A phenylalanine on one of the target's strands offered a flat aromatic ring, around which the starting design gathered side chains from a helix, a strand and two loops. The target was a NUDIX hydrolase, or possibly one domain of it, from an unclassified Desulfovibrio, and the binder was an 89-residue miniprotein. All structures and effects described here came from a structure prediction model, and real binding may differ.

Target sequence: MKRQVVCPHCGEPYSSYKNPTPTADVVIYSPDRGVVIISRANEPVGFALPGGFIEEGECAETAAVREMREETGLDVELTGLLGVYSRPDRDPRQHTLTVAFTGRPRNPEALCAGDDAAQAA

Starting binder: GPVWLEITEEEMELFRQLKEVAEADISDEERARRLEELGEKLEKLMNDHVSRKYGKKYAKAISVEVEEQLGRPRAVVYFKAGPSPFYLQ

That phenylalanine was target F47. Nearby, the binder's first strand paired with the target strand running from V35 to S39, sharing backbone hydrogen bonds as in a continuous β-sheet. Each trial mutated the binder and was compared with the best design so far.

## Trial 1: P2L/Y54F

Binder P2, in the first strand, lay against target I38, T72 and L111, while Y54, in the second helix, rested on target F47. With both mutations, predicted affinity rose, and this became the best design so far. L2 kept the proline's partners, and F54 reached target I37 as well as F47. Removing the hydroxyl may have let the ring settle into a nonpolar spot, although neither mutation was tested alone.

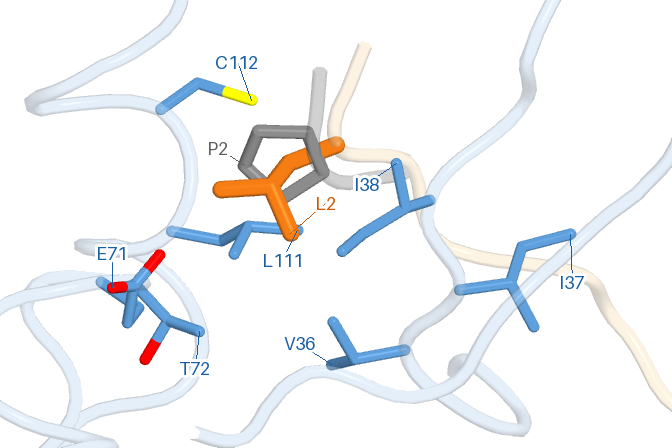
P2L beside target I38, T72 and L111, with the old side chain in gray, the new one in orange and target residues in blue. The close-ups each come from a single predicted structure, whose polar contacts are dashed; the text counts only contacts that most of the models share.

## Trial 2: E6S

E6, in the loop after the binder's first strand, only grazed target R33 and G34. Serine made the design less likely to bind, by the model. It grazed the same residues, while binder A81 lost target R40 and binder S84 lost a hydrogen bond to target D25. The glutamate's charge may have been useful near R33, but the local contacts did not explain the result.

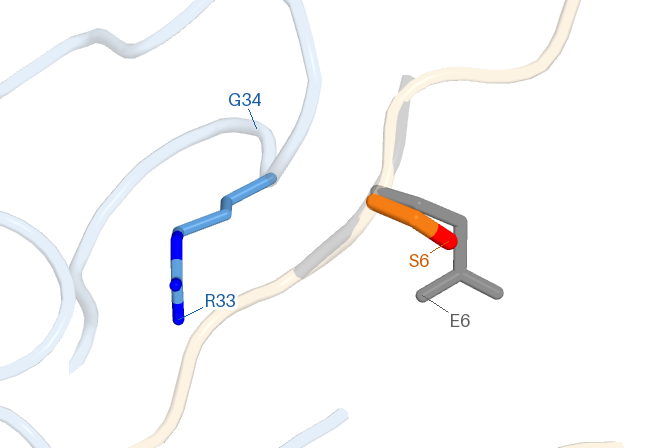
E6S near target R33 and G34.

## Trial 3: F54W

Binder F54 spanned target I37 and F47. On changing it to tryptophan, predicted affinity fell sharply. W54 kept F47 but lost I37, and the two contacts gained elsewhere in trial 1, with target R40 and L82, disappeared. The larger double ring probably could not sit where the phenyl ring had.

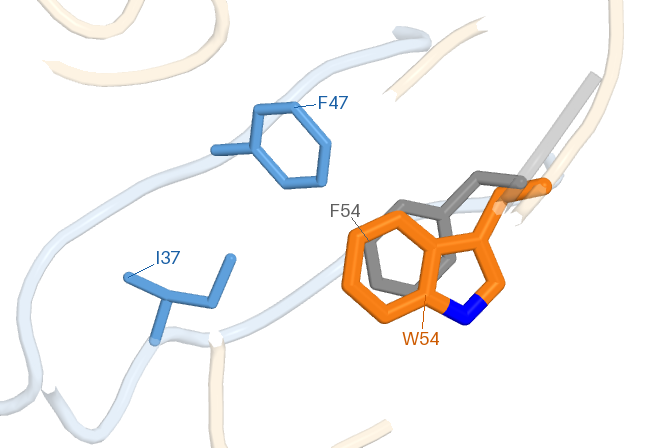
F54W with target I37 and F47.

## Trial 4: W4I/S84G

W4, in the binder's first strand, covered target S30, R33 through V36, L74, P108 and L111. S84, in its fourth strand, hydrogen-bonded to target D25 and R90 and touched L49. The pair of mutations was expected to reduce affinity. I4 reached only R33, G34 and L111, and G84 merely brushed R90. Either the smaller nonpolar surface or the missing hydrogen bonds could have been responsible.

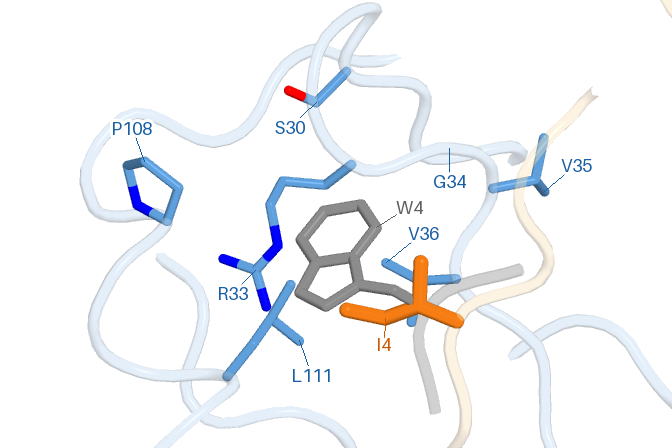
W4I among target S30, R33, G34, V35, V36, P108 and L111.

## Trial 5: L5V/I7T

Binder L5 shared a backbone hydrogen bond with target V35 and leaned on I37, while I7, in the following loop, lightly touched target Y29, G34 and V35. The double mutant was far less likely to bind, by the model. It could not be placed on the target with confidence, so its contacts were unknown. Shortening one nonpolar side chain and making another polar may have weakened support for the paired strands.

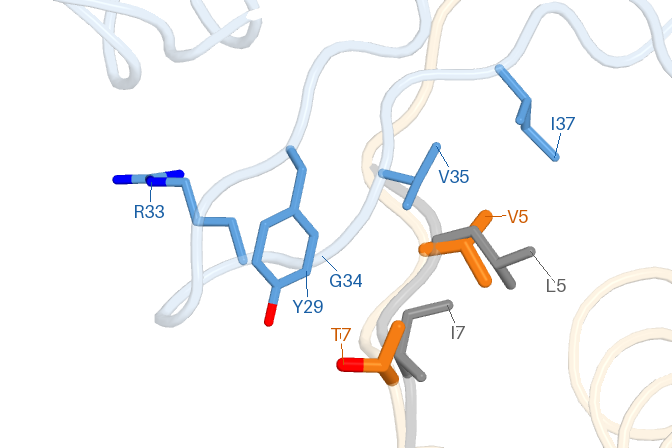
L5V/I7T with target Y29, G34, V35 and I37.

## Trial 6: F79Y/A81K

F79, in the binder's third strand, sat against target I37, F47 and L49. In the next loop, A81 touched target R40, P44, G46 and F47 and hydrogen-bonded to F47 through its backbone. Predicted affinity fell. Y79 retained only F47, and K81 only P44. A hydroxyl among nonpolar groups and a long side chain in a close-fitting loop were both plausible causes.

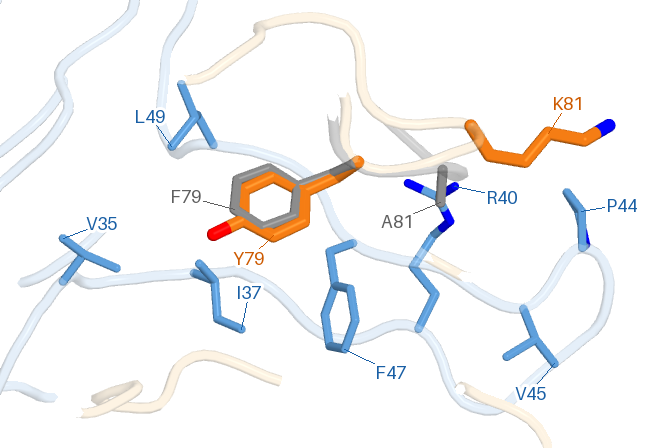
F79Y/A81K near target I37, R40, P44, F47 and L49.

## Trial 7: E6Y/A61I

Binder E6 skimmed target R33 and G34, and A61, in the loop after the second helix, touched target F47. These mutations were expected to reduce affinity greatly. Y6 met target D32 and R33, and I61 spread across V45, G46 and F47, but binder A81 lost R40 and its hold on F47, including the backbone hydrogen bond. The branched isoleucine may have displaced that neighbouring loop, though losing E6 could also have contributed.

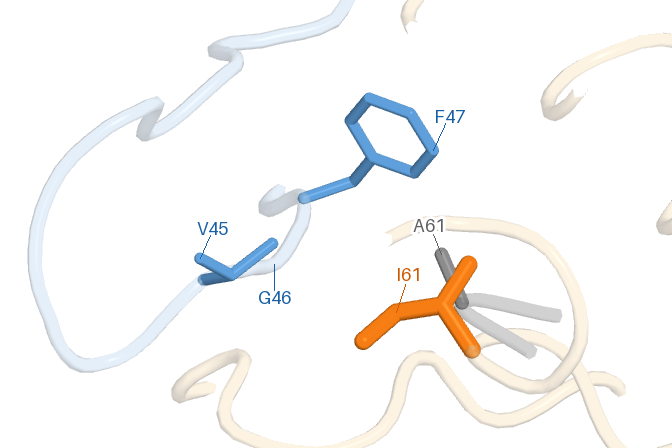
A61I against target V45, G46 and F47.

## Trial 8: Y58Q

Y58, in the same binder loop as A61, hydrogen-bonded to the backbone of target R40 and lay across R40, V45, G46 and F47. Glutamine brought a large fall in predicted affinity. Q58 preserved the hydrogen bond but packed only against V45 and F47. Hydrogen bonds from binder G1 to target S39 and from binder K57 to target A41 also went. The tyrosine ring therefore seemed to matter, perhaps by bracing the surrounding contacts.

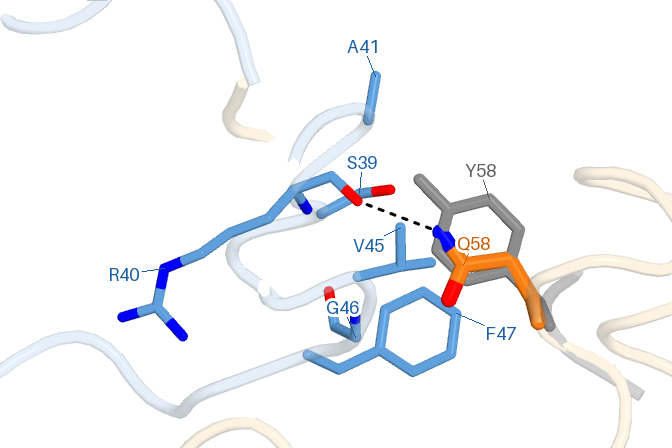
Y58Q with target R40, A41, V45, G46 and F47.

## Trial 9: K56P

K56, just past the binder's second helix, had no lasting contact with the target. With proline there, the design was less likely to bind, by the model. P56 also stayed clear of the target, yet binder A81 lost target R40 and its backbone hydrogen bond to F47. Proline restricts the backbone and lacks an amide hydrogen, so the effect was probably passed along through the binder's shape.

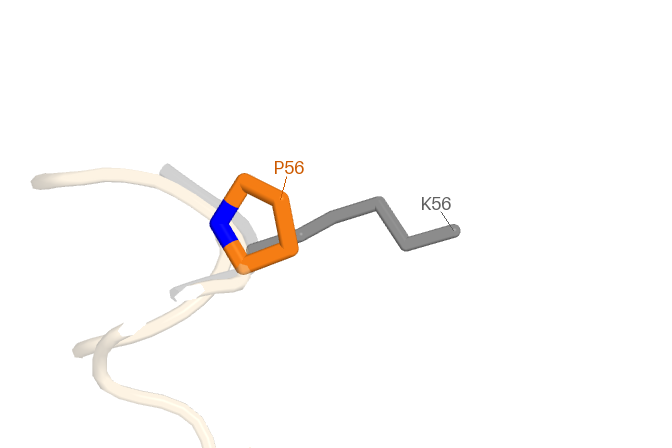
K56P, with no target residue close enough to be drawn.

## Trial 10: Q69H/F79L

Q69, in the binder's second strand, hydrogen-bonded to target Y85, and F79 contacted target I37, F47 and L49. Changing both was expected to reduce affinity. H69 made no persistent contact, and L79 exchanged I37 for target A48. Like tyrosine before it, leucine missed I37, suggesting that phenylalanine fitted better, although the lost hydrogen bond was another explanation.

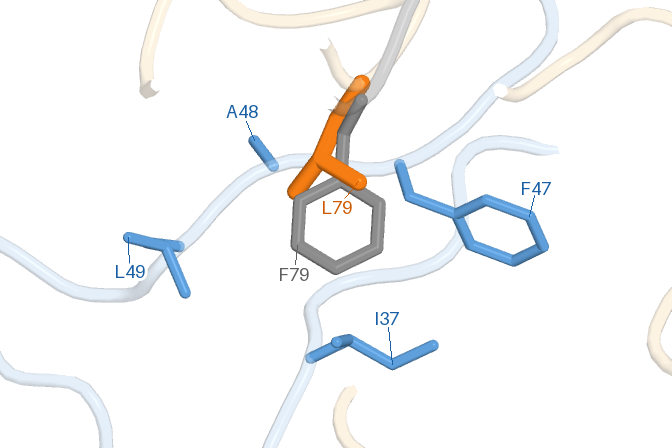
F79L among target I37, F47, A48 and L49.

## Trial 11: L2W/G82I

Binder L2 touched target I38, T72 and L111, and the loop residue G82 shared a backbone hydrogen bond with target F47. Predicted affinity fell for this pair. W2 reached much more of the target, including V36, L49, P50 and the backbone of E71. However, binder G1 lost its hydrogen bonds to target S39, binder V3 stopped packing against I37, and I82 lacked the bond to F47. The added bulk may have cost more in backbone pairing than it gained in surface.

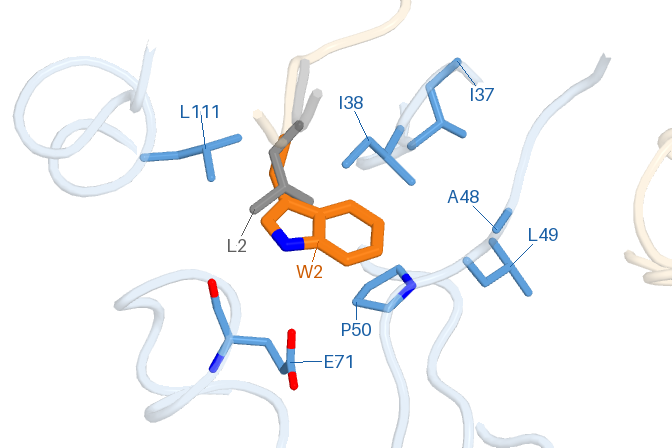
L2W near target I37, I38, L49, P50, E71 and L111.

## Trial 12: P83G/Y87L

P83, in the binder's fourth strand, rested on target R90, and Y87, in its final loop, on target L82. The double mutant was more likely to bind, by the model, and became the best design so far. G83 formed a backbone hydrogen bond to R90, and L87 kept the contact with L82. Binder E65 gained a salt bridge to target R87 and binder V76 met target Y85, although S84 lost its bond to target D25. Glycine's flexibility may have let the strand reseat, but the leucine's share could not be separated.

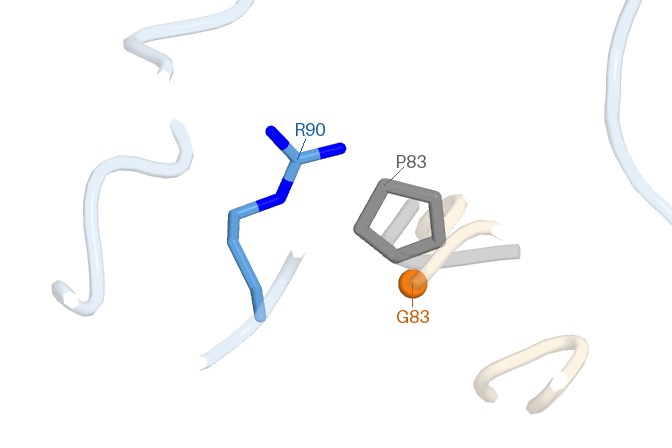
P83G beside target R90.

## Trial 13: A61V/Q89E

Binder A61 touched target F47, and the terminal Q89 only brushed target L82. Together the mutations lowered predicted affinity. V61 added target G46 and E89 had no stable partner, while binder L2, M12 and Y58 lost their packing against target I38, Y29 and R40, respectively. As in trial 7, branching next to the backbone at position 61 may have fitted poorly, but the new charge was also a suspect.

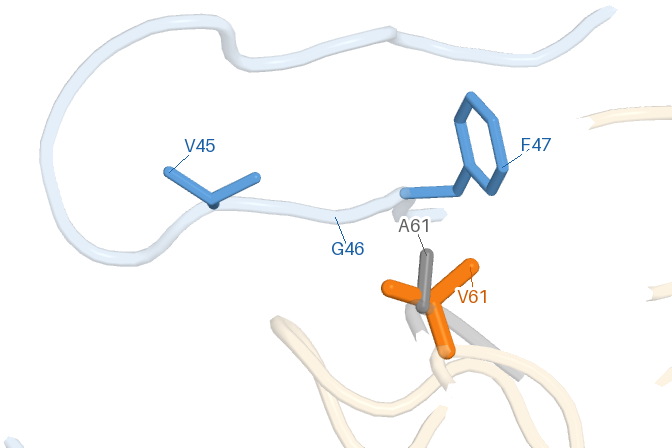
A61V with target V45, G46 and F47.

## Trial 14: F54L

Binder F54 still bridged target I37 and F47. Leucine was expected to reduce affinity substantially. L54 held only F47, and new contacts elsewhere, such as binder I62 with F47, did not compensate. Tyrosine, tryptophan and leucine had all missed I37, so the position appeared to need the particular shape of a plain phenyl ring.

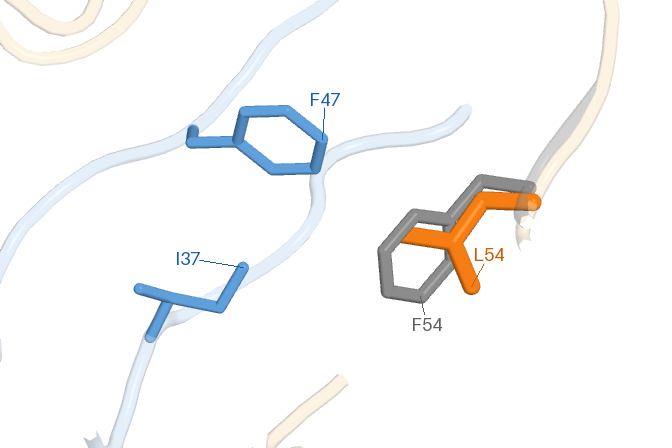
F54L beside target I37 and F47.

## Trial 15: E6Q/Q69V

Binder E6 lay at the edge of target R33 and G34, and Q69 by now only grazed target Y85. The resulting design was much less likely to bind, by the model. Q6 packed against R33 and V69 had no regular contact, while binder M12 and F86 lost target Y29 and V35. These changes did not readily explain so large a drop. Every replacement of E6 had removed a negative charge near R33 and fared worse, though only serine was tested alone.

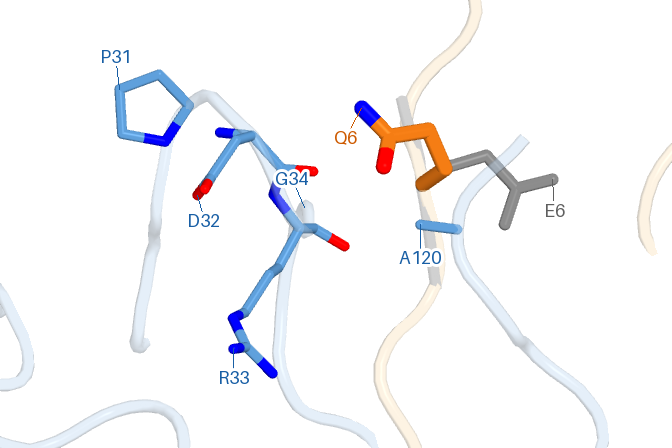
E6Q near target D32, R33 and G34.

## Trial 16: L2Q/A61H

Binder L2 contacted target I38, T72, L111 and D115, and A61 contacted target F47. Predicted affinity was about unchanged, so the mutations were not kept. Q2 retained L111 and hydrogen-bonded to the backbone of target E71. H61 left F47 for V45 and G46, bonding to the V45 backbone, while binder K57 lost its bond to target A41. New polar contacts may have offset the losses, and size alone seemed no barrier at position 61.

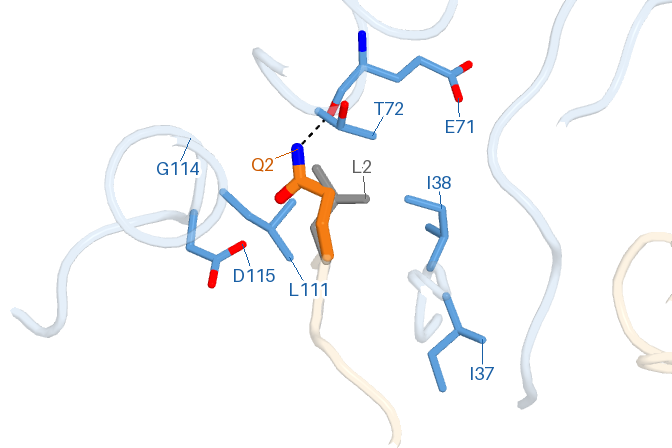
L2Q near target I38, E71, T72, L111 and D115.

## Trial 17: G82R

Binder G82 now made only glancing contact with target R40, F47, A48, R90 and D91. Arginine was expected to enhance affinity, and this became the best design so far. R82 packed against target A48 and R93, and binder Y78 gained target Y85. The new positive charge sat close to target R40 and R93, which would ordinarily repel it. Packing by the long side chain may have outweighed that cost, but the contacts gave only a partial explanation.

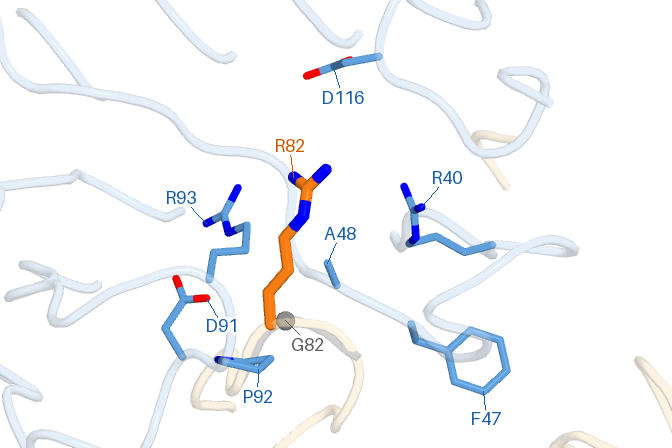
G82R among target R40, F47, A48, D91 and R93.

## Trial 18: L5M

Binder L5 hydrogen-bonded to the backbone of target V35 and packed against V35 and I37. Methionine left the design about as likely to bind, by the model, and leucine stayed. M5 preserved the hydrogen bond and the I37 contact, while binder I7 took up packing against V35. Another long nonpolar side chain could apparently do much the same job.

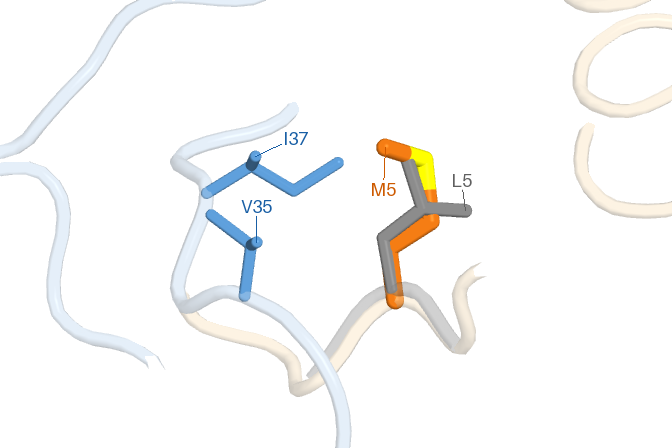
L5M with target V35 and I37.

## What the target wanted

The best design overall came from trial 17 and carried P2L/Y54F/G82R/P83G/Y87L. Its predicted affinity was far above that of the start, and its interface was modelled with confidence.

Final binder: GLVWLEITEEEMELFRQLKEVAEADISDEERARRLEELGEKLEKLMNDHVSRKFGKKYAKAISVEVEEQLGRPRAVVYFKARGSPFLLQ

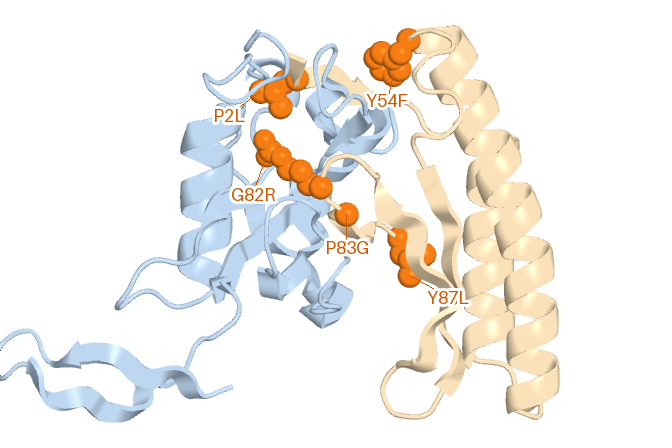
The final complex, with the target in pale blue, the binder in pale orange and side chains that differ from the start as orange spheres.

The predictions favored intact backbone pairing of binder G1, V3 and L5 with target S39, I37 and V35, supported by the broad ring of W4 and by leucine or methionine at position 5. Around target I37 and F47 they favored aromatic side chains. The clearest evidence was for phenylalanine at binder position 54 and tyrosine at 58, while support for F79 and W4 came only from paired mutations.

Toward the target's arginine-rich loop, the favored design had arginine at binder position 82, glycine at 83 bonding to target R90, and glutamates at 65 and 67 pairing with target R87. Binder L87 covered target L82.

The predictions argued against replacing binder E6 or putting proline at 56. Less certainly, they disfavored shortening L5 and I7, valine or isoleucine at 61, lysine at 81 and tryptophan at 2. A larger side chain that touched more of the target tended to lower predicted affinity when backbone hydrogen bonds nearby were lost along with it.